Scientist: How does a small helical protein hold on to a surface where greasy side chains lie among charged and polar ones? Our site, on a thiamine-binding protein from Actinomyces, spans two helices and a loop and mixes valine, leucine and proline with lysine, glutamate and glutamine.

The target is: MLFAFSIAPATTPHDDGSMADIVARAVDVIRKSGLPHETNSMFTIVEGDWDQVMPVIKAACEAVGEVSPRVSLVLKADLRPGHTGEMTGKVERLDEQIAKLEA

The starting minibinder, 77 residues long, is: SAAERDVMEALGVFLSLSERFGMSRRNVRKLARNYRRTRRRENPGVSPEELDRLFRAMDRRLEREMDAYDRRRRAAS

This is the structural model for those sequences.
């Protein structure tokens, strides 16, 4: 299963740096969780089973909640039980097709 | 060392997942295995033997702490 999510403080608007420090708390939990993950400018993508990923997302939200009274979570899930390697396998297949175009 | 600090921080995350966030011990063990596999692949500057020592210590501590937590919960209920 693939989970794409974004966690942010949902308080009065902040100017800049305090938001980055708060978001870093969530990222640290994900990075140490042992789950396959990737982070881009919009989302963190995690691969795992429901019972592996959801407690980790909850922990990341609570890490933000320690310093923010409101936490915004946006979550999208692709519920494909028993599927693994979807994060890297999709990129490898794309690279292979690109290589064919350049041949 | 930076490797020791990283492993100890990961241990803290795994214990928190078990004790505060309701992850089963089976799933904690699976995630710890994935963490070890990833660290071995992406860990320049540390010998494989030193990493293995750190990981064995982490795994032993993780099992002891999970056992102790379960005993405390049963005694309190």
């Amino acid at each position: 299963m693939l989970f794409a999510f974004s966690i942010a403080p949902a308080t009065t608007p902040h100017d800049d740096g305090s938001m980055a420090d708060i978001v870093a708390r969530a990222v640290d939990v994900i990075r140490k969780s042992g789950l396959p993950h990737e982070t881009n400018s919009m989302f963190t993508i995690v691969e795992g089973d429901w019972d592996q990923v959801m407690p980790v997302i909850k922990a990341a939200c609570e890490a933000v909640g320690e310093v923010s009274p409101r936490v915004s979570l946006v979550l999208k899930a692709d519920l494909r039980p028993g599927h693994t390697g979807e994060m890297t396998g999709k990129v490898e297949r794309l690279d292979e097709q690109i290589a064919k175009l350049e041949a | 060392s930076a490797a020791e600090r990283d492993v100890m921080e990961a241990l803290g995350v795994f214990l928190s997942l078990s004790e505060r966030f309701g992850m089963s011990r089976r799933n904690v063990r699976k995630l710890a295995r994935n963490y070890r596999r990833t660290r071995r692949r992406e860990n320049p500057g540390v010998s494989p033997e030193e990493l293995d020592r750190l990981f064995r210590a982490m795994d032993r501590r993780l099992e002891r702490e999970m056992d102790a937590y379960d005993r405390r919960r049963r005694a309190a209920s």

Colleague: Every structure and outcome we discuss is a computed prediction, and none is measured. Each candidate is made from the running best and compared with it.

Scientist: Take Tyr35→Trp, in the binder's second helix. The tyrosine only grazes the target's Gly34. Where does this candidate stand against the start?

Colleague: Ahead in predicted binding, so it becomes the running best. The tryptophan rests against the target's Lys32. Its broader ring probably covers some of the hydrocarbon stretch of that lysine.

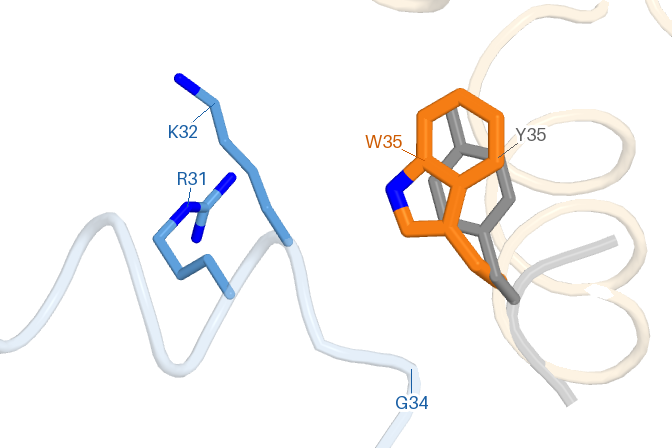
Tyr35→Trp near the target's Arg31, Lys32 and Gly34, with the old side chain gray, the new one orange and target residues blue. In every panel, a dashed line is a polar contact in that particular model; the description keeps to bonds found in a majority of the models.

Scientist: Met8→Arg is in the binder's first helix, where the methionine has no lasting contact with the target. Gain or loss?

Colleague: A predicted gain, and we keep it. The arginine makes no lasting contact either, so the interface doesn't explain the result.

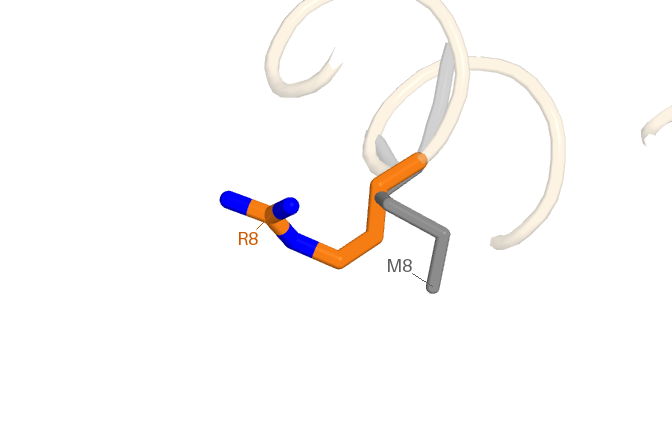
Met8→Arg, with no target residue near enough to be drawn.

Scientist: Lys30→Glu reverses a charge in the second helix. The lysine just brushes the target's Gln52. Does predicted binding rise?

Colleague: Yes, it rises, and the edit is carried forward. The glutamate hydrogen-bonds to Gln52. A carboxylate is a good acceptor for a glutamine amide, though an exposed bond like this may contribute little.

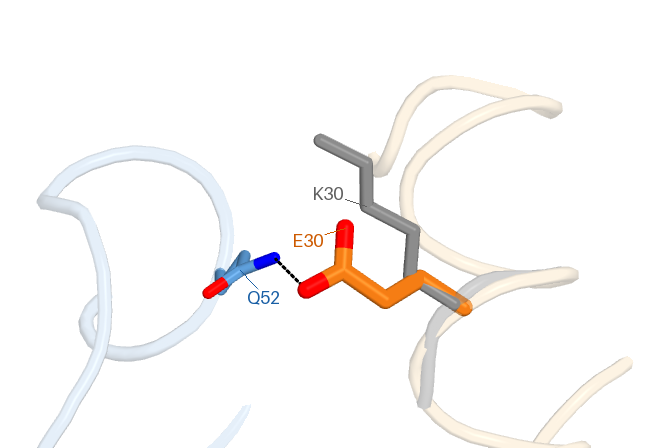
Lys30→Glu beside the target's Gln52.

Scientist: Asn34→Thr changes a second-helix residue that lies against Gly34 in the target's loop. Does it make a weaker binder?

Colleague: Yes, much weaker in the prediction, so asparagine stays. The candidate has no reliable placement on the target. Threonine branches right beside the backbone and suits helices poorly, which may spoil the close approach to the loop.

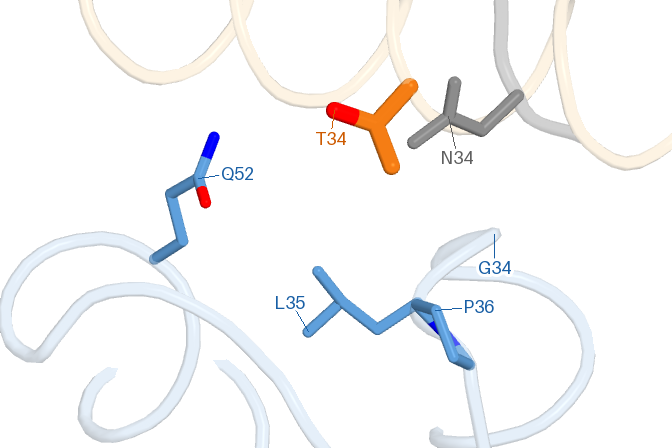
Asn34→Thr near the target's Gly34, Leu35, Pro36 and Gln52.

Scientist: In the first helix, the binder's Leu17 touches the target's Val56. Would Leu17→Phe tighten or loosen the grip?

Colleague: Loosen it, by the prediction, so we keep leucine. The ring reaches the target's Val29, Ser33 and Ala59 as well as Val56, but the binder's Glu9 stops nestling against the target's Lys32. The extra bulk may shift the helix, so touching more need not mean fitting better.

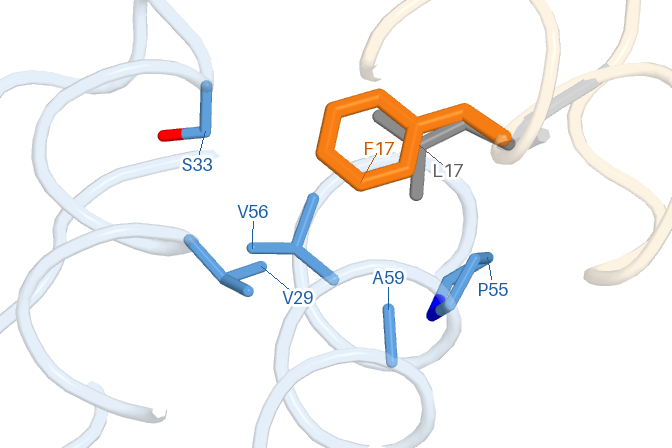
Leu17→Phe among the target's Val29, Ser33, Pro55, Val56 and Ala59.

Scientist: The binder's Leu31, in the second helix, contacts the target's Leu35 and Gln52. What is the expected effect of Leu31→Ala?

Colleague: It is expected to diminish binding greatly, and is dropped. No dependable bound arrangement emerges. A lone methyl group presumably cannot fill the space against the target's Leu35.

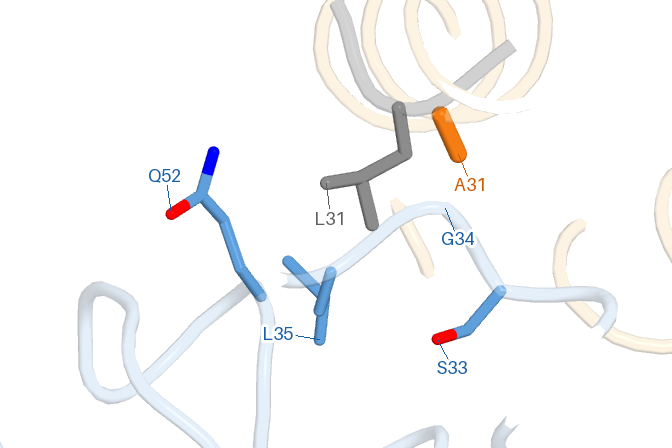
Leu31→Ala near the target's Ser33, Gly34, Leu35 and Gln52.

Scientist: Phe21→Thr replaces a first-helix ring lying across the target's Pro55, Lys58, Ala59 and Glu62. Where does that stand against the running best?

Colleague: Far behind in predicted binding, so phenylalanine remains. Threonine still touches Pro55, Lys58 and Ala59 but misses Glu62, and the binder's Arg20 loses its salt bridge to that glutamate. The ring likely supplies broad nonpolar cover and helps keep the charged pair in position.

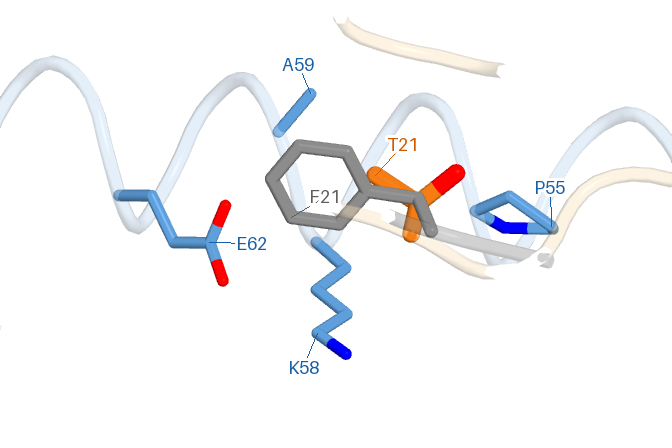
Phe21→Thr facing the target's Pro55, Lys58, Ala59 and Glu62.

Scientist: Consider Phe14→Ile + Met23→Ile. The binder's Phe14, in the first helix, leans on the target's Ser33, while its Met23, in the connecting loop, meets the target's Gln52 and Pro55. Gain or loss?

Colleague: A large predicted loss, and neither edit is kept. The binder's position becomes uncertain. Isoleucine may mimic neither a flat ring nor a flexible methionine, but the blame can't be divided between the edits.

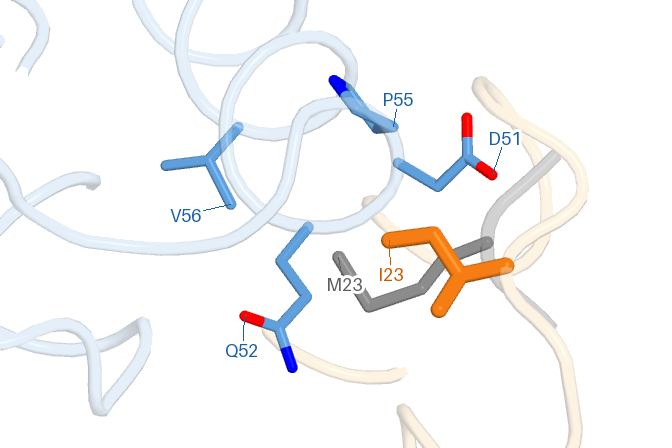
Met23→Ile near the target's Asp51, Gln52, Pro55 and Val56, with the variant laid onto the earlier design's pose.

Scientist: Asn27, early in the binder's second helix, sits against the target's Gln52 and now hydrogen-bonds to it. Does predicted binding rise after Asn27→Pro?

Colleague: No, it falls steeply, so asparagine stays. There is no trustworthy model of the complex. Proline lacks both the side-chain amide and a backbone NH, so it could remove the bond and disturb the helix at once.

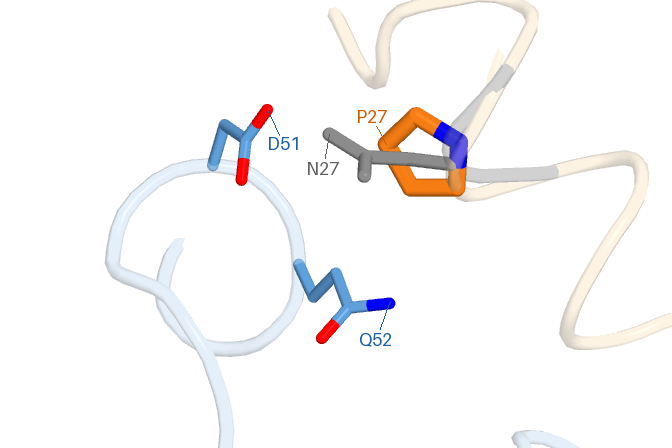
Asn27→Pro near the target's Asp51 and Gln52.

Scientist: Asp6→Glu + Phe14→His changes the first helix. Asp6 has no persistent target contact, and Phe14 rests on the target's Ser33. Is this a weaker binder?

Colleague: No, it is predicted to be stronger, and both edits enter the running best. Glu6 remains out of steady contact. His14 still touches Ser33 and adds hydrogen bonds to the target's backbone at Lys32 and Ser33. The binder's Trp35 also settles against the target's Gly34, while its Leu31 leaves Gln52. A polar ring plausibly suits the exposed backbone at this helix end, but glutamate also favors helices more than aspartate does, and neither edit can claim the gain alone.

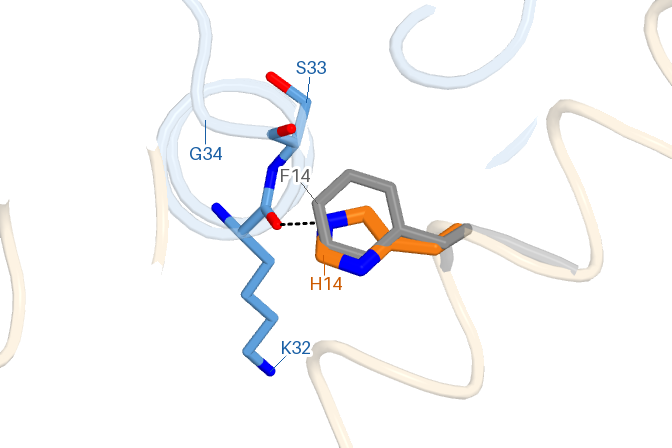
Phe14→His beside the target's Lys32, Ser33 and Gly34.

Scientist: Back to the binder's Leu17, against the target's Val56. Would Leu17→Ile tighten or loosen the grip?

Colleague: The prediction is that it loosens, so leucine holds its place. Isoleucine still touches Val56, and the contacts show no obvious cause. With phenylalanine also falling short, I infer that shape matters here as well as greasiness.

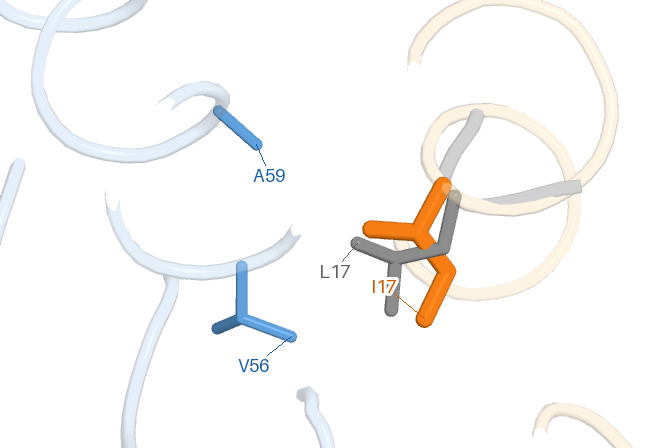
Leu17→Ile near the target's Val56 and Ala59, with the old binder laid onto the new pose.

Scientist: Glu30→Lys restores the binder's original residue, replacing the glutamate that hydrogen-bonds to the target's Gln52. What effect is expected?

Colleague: Essentially none on predicted binding, and glutamate stays. The lysine merely skims Gln52, so the bond is gone at no evident cost. That casts doubt on it as the reason for the earlier gain, or else the edits adopted since have made it dispensable.

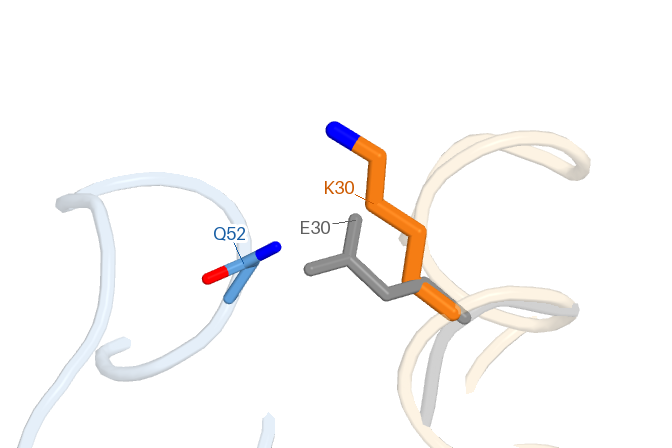
Glu30→Lys beside the target's Gln52.

Scientist: Val13→Ile enlarges a first-helix residue touching the target's Lys32. Where does it stand?

Colleague: About level with the running best in predicted binding, so valine is retained. Isoleucine makes the same contact. There seems to be room for the extra carbon but little for it to do.

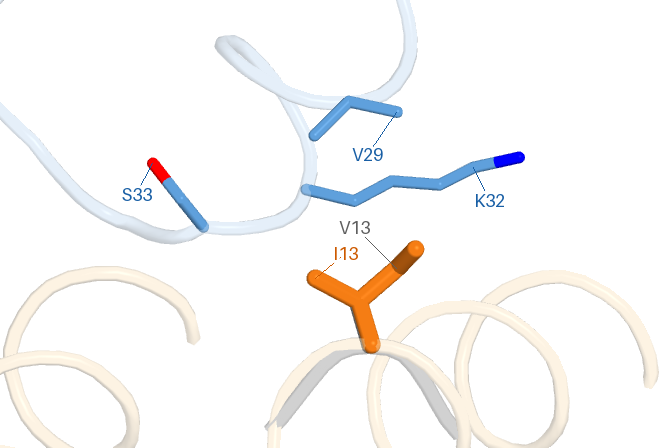
Val13→Ile near the target's Val29, Lys32 and Ser33.

Scientist: One helical turn away, the binder's Ala10 makes only glancing contact with the target's Lys32. Is Ala10→Leu a gain or a loss?

Colleague: A large predicted loss, so we leave it out. Leucine presses on Lys32, but the binder's Glu9 loses its snug contact with that lysine, and His14 loses its hydrogen bond to the lysine's backbone. The larger side chain probably wedges the surfaces apart.

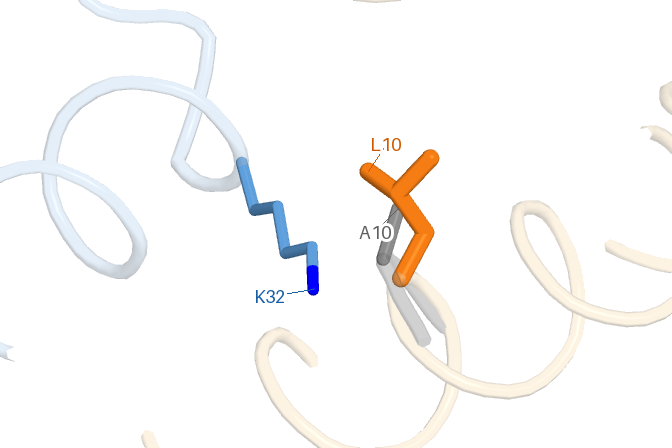
Ala10→Leu beside the target's Lys32.

Scientist: Leu17→Phe + Leu31→Thr changes both helices. These leucines touch the target's Val56 and Leu35, respectively. Does predicted binding rise?

Colleague: No, it falls sharply, and both leucines stay. Phe17 again reaches the target's Val29, Ser33, Val56 and Ala59, while Thr31 meets Ser33 in place of Leu35. The binder's Ala10 closes on the target's Lys32, but Glu9 loses both its close fit and its salt bridge there, and His14 loses its bond to the Ser33 backbone. Phe17 alone did less predicted harm, which suggests threonine adds to it, although that was in an earlier design.

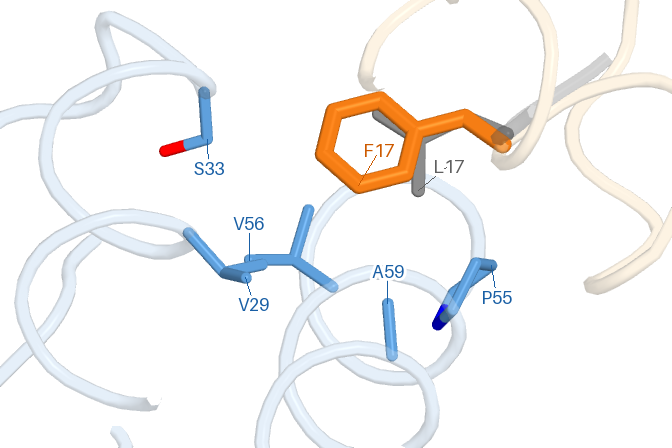
Leu17→Phe among the target's Val29, Ser33, Pro55, Val56 and Ala59.

Scientist: The binder's His14 touches the target's Ser33 and bonds to the backbone there and at Lys32. Does His14→Thr make a weaker binder?

Colleague: Yes, far weaker as modelled, so histidine stays. The candidate finds no convincing seat on the target. Threonine can form hydrogen bonds but is probably too short. Since phenylalanine also sat here in a defined complex, a ring's reach and flatness may matter more than polarity alone.

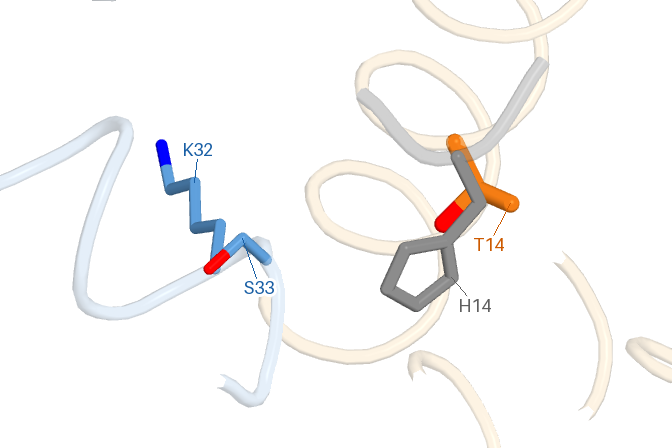
His14→Thr near the target's Lys32 and Ser33, with the variant laid onto the earlier design's pose.

Scientist: Consider Ala10→Trp + Ala32→Asn. The binder's Ala10 lightly touches the target's Lys32, and its Ala32, in the second helix, lightly touches the target's Ser33. Would the pair tighten or loosen the grip?

Colleague: Loosen it greatly, according to the prediction, and neither is adopted. How this candidate would sit is unresolved. Crowding by tryptophan would agree with the leucine result at position 10, but asparagine may contribute too.

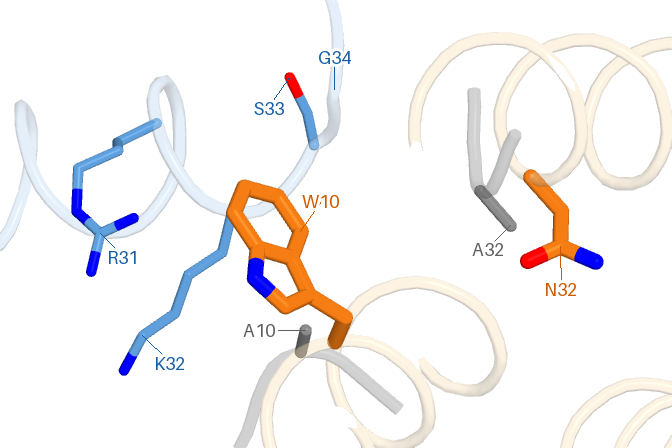
Ala10→Trp + Ala32→Asn near the target's Arg31, Lys32, Ser33 and Gly34.

Scientist: Which design comes out best overall?

Colleague: The one carrying Asp6→Glu + Met8→Arg + Phe14→His + Lys30→Glu + Tyr35→Trp. Its predicted binding is far better than the start's, and its interface is modelled with confidence.

Its sequence is: SAAEREVREALGVHLSLSERFGMSRRNVRELARNWRRTRRRENPGVSPEELDRLFRAMDRRLEREMDAYDRRRRAAS

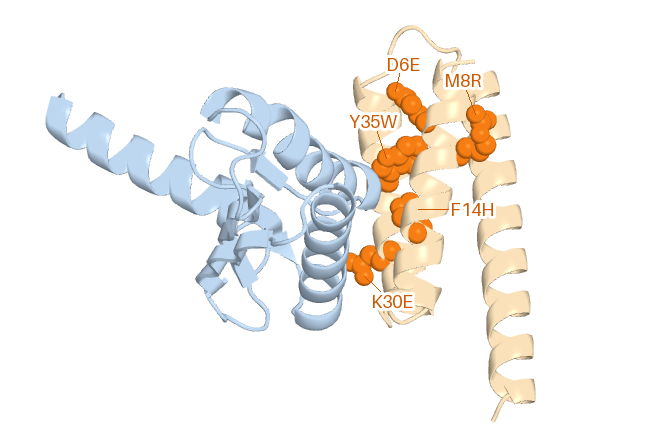
The whole final complex, with the target pale blue, the binder pale orange and side chains that differ from the start as orange spheres.

Scientist: So what does this target want from a binder?

Colleague: Around the target's Lys32, Ser33 and Gly34, the predictions favor a salt bridge from the binder's Glu9, nonpolar cover from Trp35 and from valine or isoleucine at 13, and a close approach by Asn34. They favor a ring at 14, with backbone-bonding histidine in the best design.

For the target's nonpolar surface, they favor the binder's Leu17 against Val56, Leu31 against Leu35, and Phe21 over Lys58 and Ala59, with Arg20 pairing with the target's Glu62. The target's Gln52 is met by the binder's Met23 and the amide of Asn27, while the charge at binder position 30 appears negotiable.

They disfavor bulk at binder position 10, a larger or differently branched residue at 17, shrinking 21 or 31, threonine at 14 or 34, and proline at 27. Throughout, the predictions favor side chains that fit without disturbing their neighbors' contacts.